The target is a protein from Pseudooceanicola nanhaiensis annotated as a DNA breaking-rejoining protein.

Target sequence: MPKPLRHILAPLCLAAAIATPAAAHQPGDLRIELDPVAGTATIESSLTGHATADYHFGGRSGQTMSADVAVIAGEGPVFFDVLPPGSDYEAMFVGRTQGRAGRMSLAESGDYTLRLYLWGDAREGGRTVGYRLRVALD

Its binding site spans helices, strands and loops, mixing charged side chains with aromatic and other nonpolar ones. The binder was a nanobody (VHH), whose three variable loops are CDR1, CDR2 and CDR3.

Starting nanobody sequence: EVQLQESGGGLVQAGGSLRLSCAASGSTSRIYIMGWYRQAPGKQREVVAVIDFLGNTAYVDSVKGRFTISRDNAKNTVYLQMNSLKPEDTAVYYCNVEFQRPGGREEWGKGTLVTVSS

Numbering runs sequentially along each chain, not by an antibody scheme. In the starting model, CDR1 met target residues including Asp81 and Arg96, CDR2 lay along the stretch from Glu90 to Gln98, and CDR3 reached Arg115 and Tyr117. None of these nanobodies was made or assayed, so every structure and outcome is a prediction. Each design was built on the running best and compared with it.

## Design 1: Asp52Val + Leu54Arg

The CDR2 pair Asp52Val + Leu54Arg was predicted to weaken binding. Binder Asp52 had packed against target Val94 and Thr97 and hydrogen-bonded to the threonine, while binder Leu54 only grazed target Ala91 and Met92. Valine cannot make that hydrogen bond, a plausible cost, but the variant had no reliable pose and this design did not separate the substitutions.

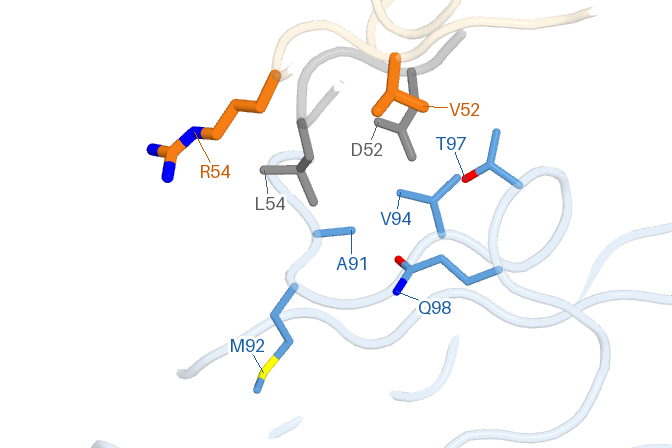
Asp52Val + Leu54Arg laid onto the earlier pose, with old side chains gray, new ones orange, and target Ala91, Met92, Val94, Thr97 and Gln98 blue. These views use one predicted model apiece and draw its polar contacts as dashes; some don't hold up in repeat predictions, and the text doesn't count them.

## Design 2: Ile33Asn

Predicted affinity decreased with Ile33Asn in CDR1. The isoleucine had rested against target Arg96, whose long side chain offers nonpolar surface as well as charge. A polar amide may cover that surface less well, although the variant could not be placed with confidence.

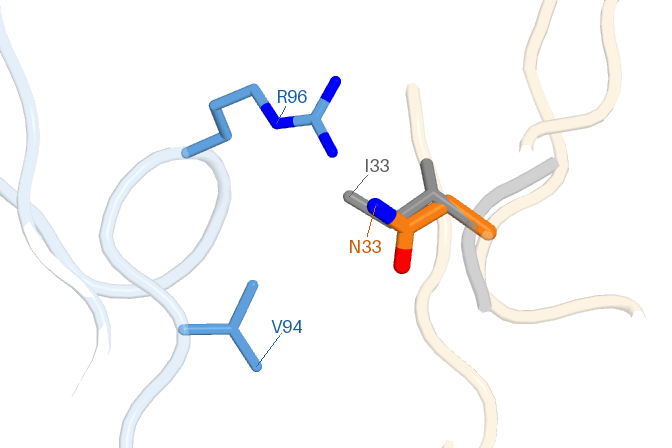
Ile33Asn overlaid on the earlier pose, beside target Val94 and Arg96.

## Design 3: Arg30Ser + Tyr32Glu

With Arg30Ser + Tyr32Glu in CDR1, computed binding went down sharply. Binder Arg30 had lain against target Tyr89 and formed a salt bridge with Glu90, and binder Tyr32 had hydrogen-bonded to target Asp81. No dependable pose emerged. Serine would give up the salt bridge and glutamate would bring negative charge toward Asp81, so either or both could have contributed.

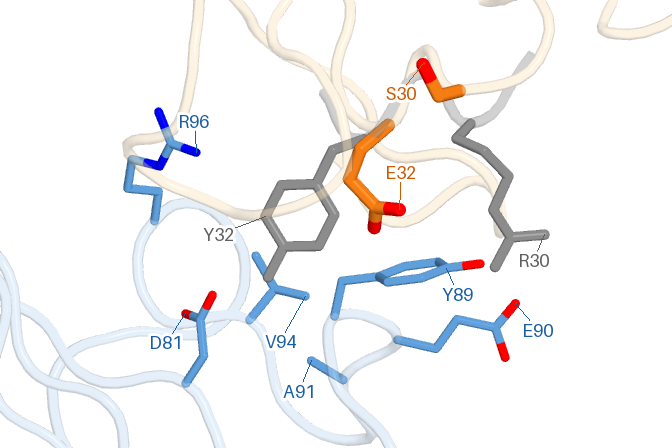
Arg30Ser + Tyr32Glu laid onto the earlier pose, with target Asp81, Tyr89 and Glu90 among the residues drawn.

## Design 4: Asp52Trp

Asp52Trp in CDR2 was predicted to bind far worse. A small side chain that hydrogen-bonded to target Thr97 gave way to a bulky indole. The loss of that bond, crowding near target Val94, or both might account for the drop, but the variant's placement was too uncertain to tell.

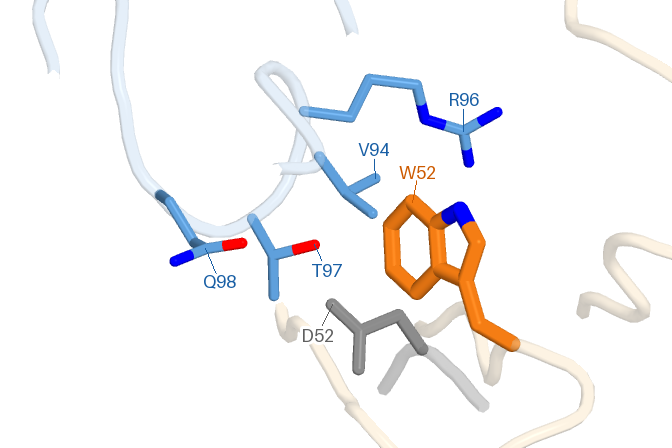
Asp52Trp with target Val94, Arg96, Thr97 and Gln98.

## Design 5: Tyr32Phe

Tyr32Phe in CDR1 decreased predicted affinity. Phenylalanine keeps the ring and lacks only the hydroxyl, the group able to hydrogen-bond to target Asp81. Although no trustworthy pose was found, so small a change suggested that this bond mattered.

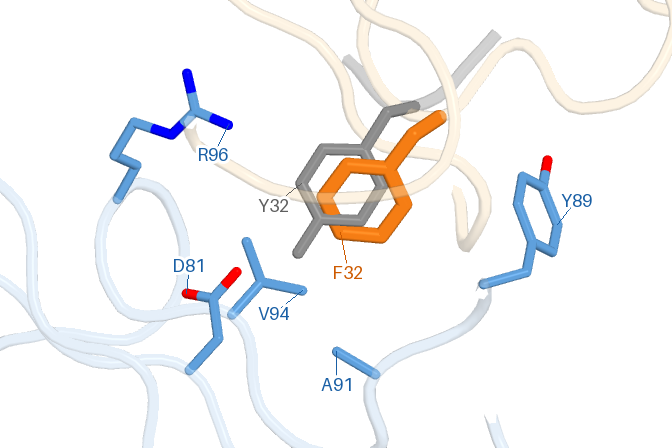
Tyr32Phe among target Asp81, Tyr89, Ala91, Val94 and Arg96.

## Design 6: Leu54Arg

On its own, Leu54Arg in CDR2 was predicted to strengthen binding, and it became the running best. Where leucine had hardly reached the target, arginine hydrogen-bonded to the backbone of target Ala91. Its length and donor groups suit an exposed carbonyl, which apparently outweighed the loss of packing between binder Asn56 and target Gln98. In hindsight, Asp52Val was the likely liability in design 1.

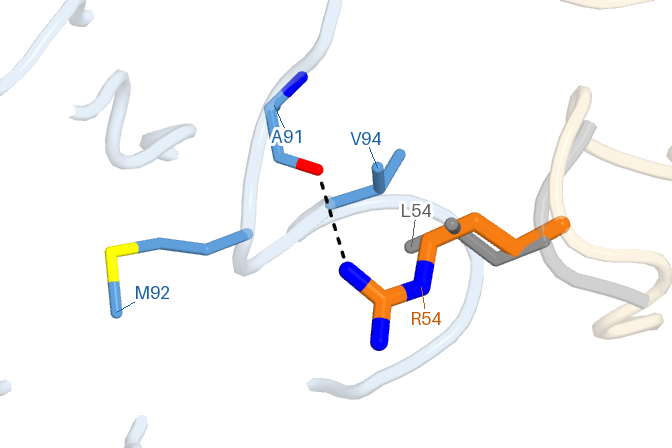
Leu54Arg beside target Ala91, Met92 and Val94.

## Design 7: Phe53Leu

Computed binding went down with Phe53Leu in CDR2. Both side chains packed against target Glu90. Elsewhere, binder Asn56 regained its contact with target Gln98, while binder Tyr37 stopped packing against target Trp119. These shifts did not clearly explain the result, though a flat ring may fit this spot better than a branched chain.

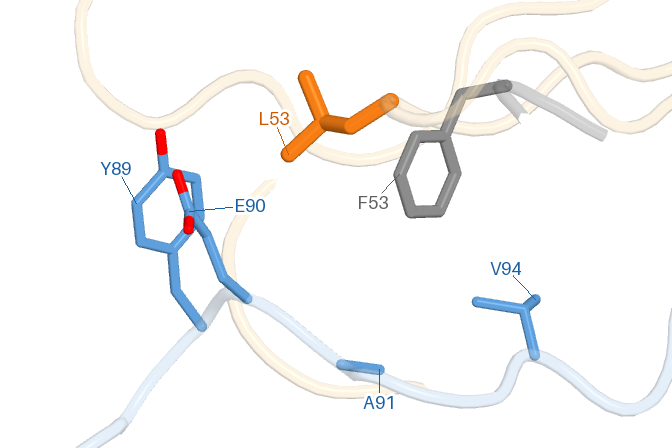
Phe53Leu with target Tyr89, Glu90, Ala91 and Val94.

## Design 8: Tyr32Leu + Arg101His

Tyr32Leu + Arg101His, in CDR1 and CDR3, was predicted to weaken binding greatly. In the running best, binder Tyr32 hydrogen-bonded to target Asp81 and touched Ala91, while binder Arg101 formed a salt bridge with target Asp88 and lay against Arg115. Leucine has no hydroxyl, and histidine is shorter than arginine and mostly neutral, so both polar links were probably lost. The pose was unresolved, as was each substitution's share.

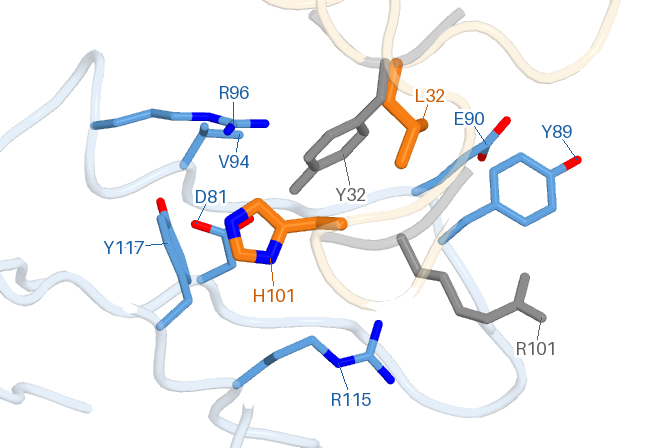
Tyr32Leu + Arg101His with target residues including Asp81, Tyr89, Arg115 and Tyr117.

## Design 9: Phe53Ile

The CDR2 variant Phe53Ile was predicted to bind worse. It removed the ring that had rested on target Glu90, and no reliable pose showed what isoleucine did there. Together with design 7, this suggested that hydrophobicity alone was not enough at this position.

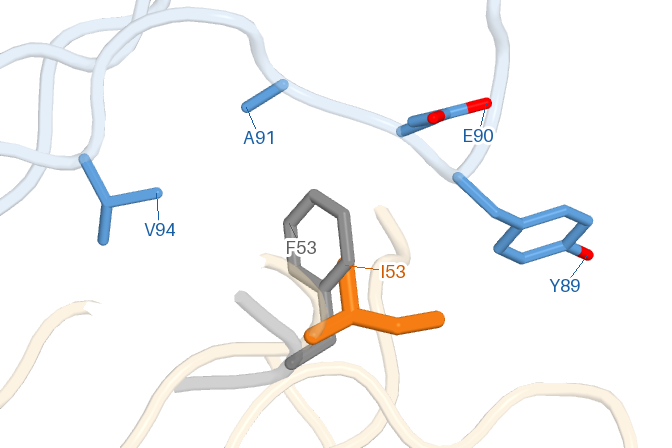
Phe53Ile near target Tyr89, Glu90, Ala91 and Val94.

## Design 10: Ile33Asp

Predicted affinity decreased steeply with Ile33Asp in CDR1. An acid might seem a natural partner for target Arg96, but the variant had no convincing placement. Since asparagine also fared poorly, the likelier need was isoleucine's nonpolar packing against the arginine. Partly burying a charge may have added to the cost.

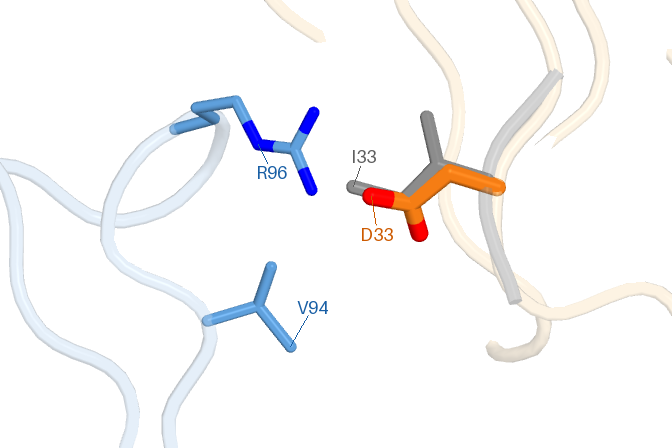
Ile33Asp superimposed on the earlier pose, with target Val94 and Arg96.

## Design 11: Val50Glu

Val50Glu in CDR2 was predicted to weaken binding. The valine had only brushed target Arg96 and Thr97, and the variant's pose was uncertain, so the contacts offered little explanation. Glutamate may have shed water at the interface without gaining a well-aligned salt bridge.

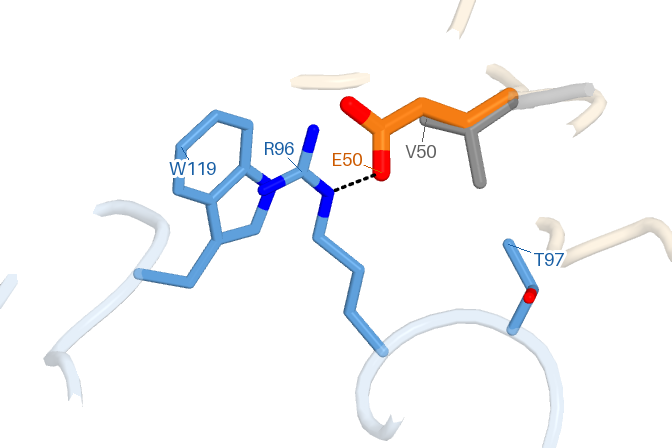
Val50Glu with target Arg96, Thr97 and Trp119.

## Design 12: Arg30Phe + Ala58Tyr

With Arg30Phe + Ala58Tyr, in CDR1 and CDR2, computed binding went up sharply, and both substitutions joined Leu54Arg in the running best. Binder Phe30 packed against target Tyr89 and Glu90, where the arginine had by then contacted only Tyr89. Binder Tyr58 lay against target Thr97 and Trp119, whereas alanine had scarcely met the surface.

Binder Val47 and Val50 also came against Trp119, while binder Arg101 lost its packing with target Arg115. A nonpolar cluster around the tryptophan was a plausible source of the gain, but this design alone could not divide the credit.

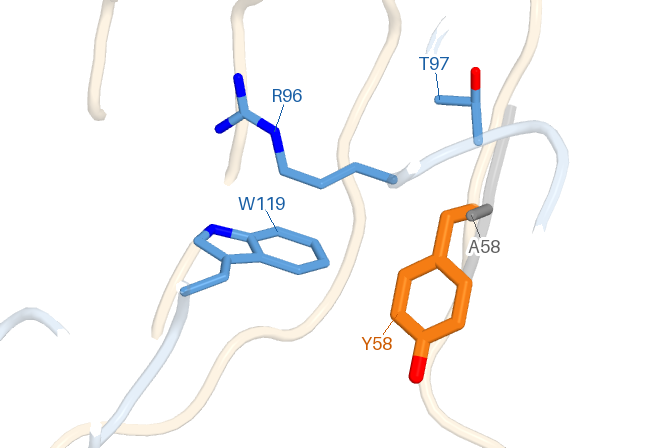
The Ala58Tyr substitution with target Arg96, Thr97 and Trp119.

## Design 13: Tyr58Ala

Tyr58Ala, which restored the original CDR2 residue while keeping binder Phe30, was predicted to bind far worse. Alanine still touched target Thr97 but no longer reached Trp119. New contacts from binder Gln44 to target Asp121 and from binder Pro102 to target Asp81 did not compensate. This isolated the tyrosine as a major contributor, leaving the benefit of Phe30 unsettled.

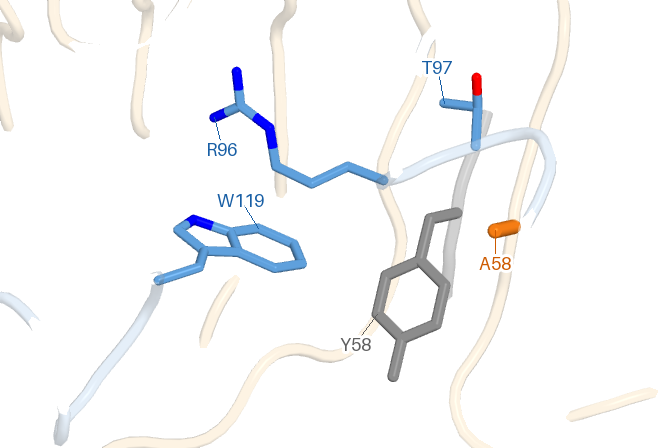
Tyr58Ala beside target Arg96, Thr97 and Trp119.

## Design 14: Tyr32Asn + Asp52Val

A large decrease in predicted affinity followed Tyr32Asn + Asp52Val, in CDR1 and CDR2. The replaced residues had hydrogen-bonded to target Asp81 and Thr97, respectively, and packed against Ala91 and Val94. Asparagine is probably too short to stand in for tyrosine, and valine has no polar side-chain group. The variant could not be reliably positioned, and neither substitution could be singled out.

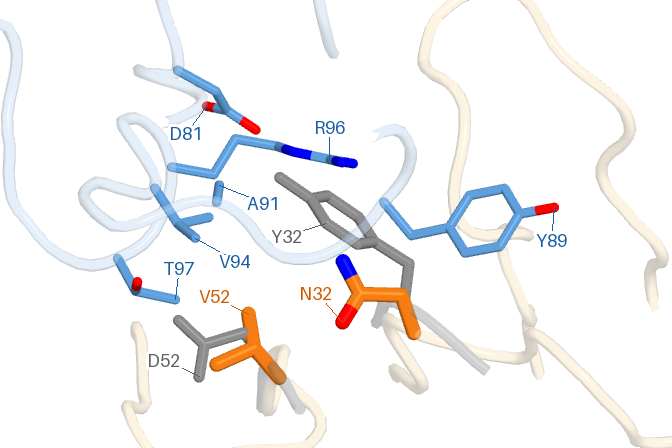
Tyr32Asn + Asp52Val laid onto the earlier pose, with target residues including Asp81, Ala91, Val94 and Thr97.

## Design 15: Pro102Leu

Pro102Leu in CDR3 was predicted to weaken binding substantially. Proline had sat against target Arg115 and Tyr117, whereas leucine contacted Tyr117 and Trp119. Binder Tyr32 gained packing with target Tyr89, but binder Tyr37 lost its hydrogen bond to Trp119, and binder Val47 and Val50 no longer packed there. Leucine seemed to reach the tryptophan at the expense of the existing cluster, and removing proline may also have loosened the loop.

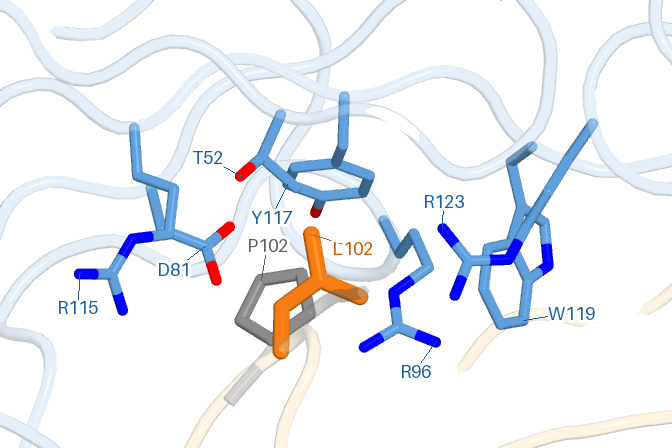
Pro102Leu with target residues including Arg115, Tyr117 and Trp119.

## Design 16: Tyr58Val

Computed binding went down with Tyr58Val in CDR2. Like alanine, valine contacted target Thr97 but fell short of Trp119. Binder Tyr37 lost its hydrogen bond to that tryptophan, binder Val47 its packing there, and binder Tyr32 its contact with target Ala91, although binder Asn56 gained one with target Gln98. Both small replacements pointed to a need for tyrosine's reach and broad ring.

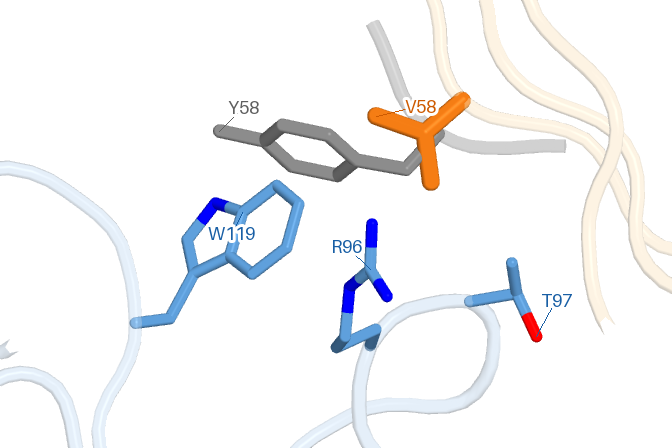
Tyr58Val near target Arg96, Thr97 and Trp119.

## Design 17: Gln100Leu

Gln100Leu in CDR3 left predicted affinity about unchanged and was not carried forward. Either side chain packed against target Tyr89, suggesting that the amide was dispensable. Binder Pro102 lost its contact with target Arg115 at no evident net cost.

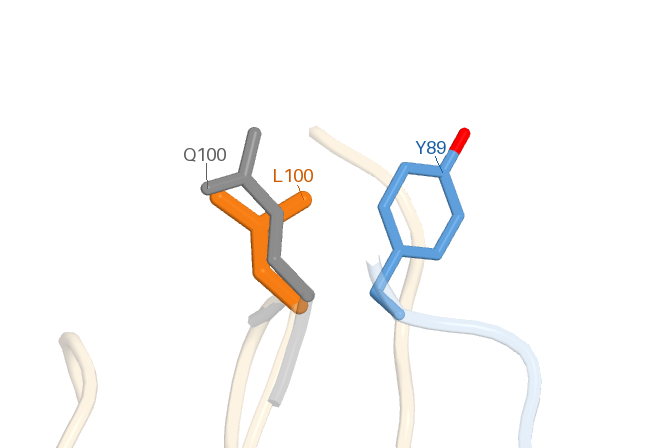
Gln100Leu beside target Tyr89.

## Design 18: Asn56Tyr

Predicted affinity increased with Asn56Tyr in CDR2, which was kept in the running best. Asparagine had only skimmed target Thr97 and Gln98, while tyrosine packed against Gln98, probably because its larger ring bridged the gap. Binder Arg54 also shifted its packing from target Met92 to Val94.

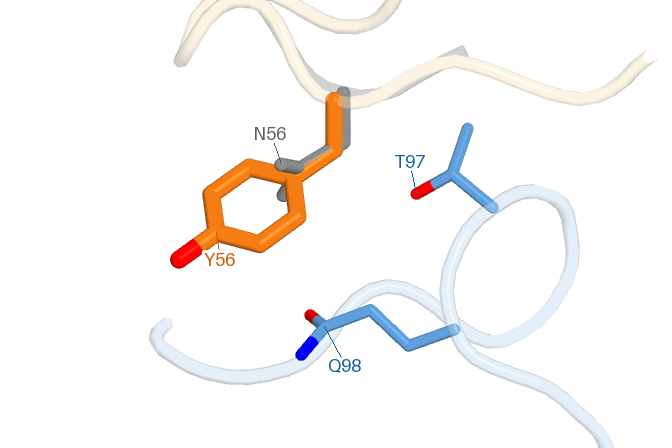
Asn56Tyr with target Thr97 and Gln98.

## The overall best design

Design 18 was the overall best, carrying Arg30Phe + Leu54Arg + Asn56Tyr + Ala58Tyr. It was predicted to bind far better than the starting nanobody, with a confidently modelled interface.

Final nanobody sequence: EVQLQESGGGLVQAGGSLRLSCAASGSTSFIYIMGWYRQAPGKQREVVAVIDFRGYTYYVDSVKGRFTISRDNAKNTVYLQMNSLKPEDTAVYYCNVEFQRPGGREEWGKGTLVTVSS

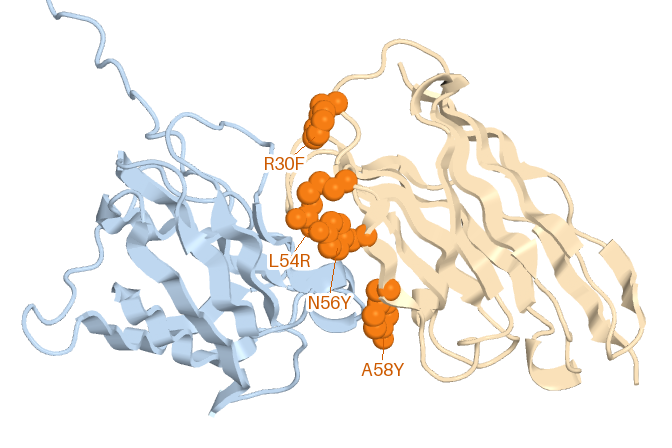
The whole final complex, with the target pale blue, the binder pale orange and the side chains that differ from the start as orange spheres.

## What this target wants from a binder

The predictions favored keeping a core of well-matched binder residues: Tyr32 with its hydroxyl for target Asp81, small polar Asp52 for target Thr97, nonpolar Ile33 against target Arg96, and aromatic Phe53 against target Glu90 and Ala91. Binder Glu98 formed salt bridges with target Arg96 and Arg123 in the final model, but was never varied.

Around that core, they favored longer CDR2 side chains at three positions where the originals barely met the target. The best supported was Tyr58, which joined binder Tyr37, Val47 and Val50 around target Trp119. Binder Tyr56 covered target Gln98, and binder Arg54 supplied hydrogen bonds, in the final model to the target's Met92 backbone and Gln98. Binder Phe30 fitted against target Tyr89 and Glu90 without a separately established benefit, and position 100 accepted glutamine or leucine.

The predictions disfavored acids at binder positions 33 and 50 despite the nearby target arginine, as well as asparagine at 33, tryptophan at 52, aliphatic residues at 53 and loss of the hydroxyl at 32. They also argued against shrinking Tyr58 or exchanging Pro102 for leucine, both of which disturbed the modelled contacts around target Trp119.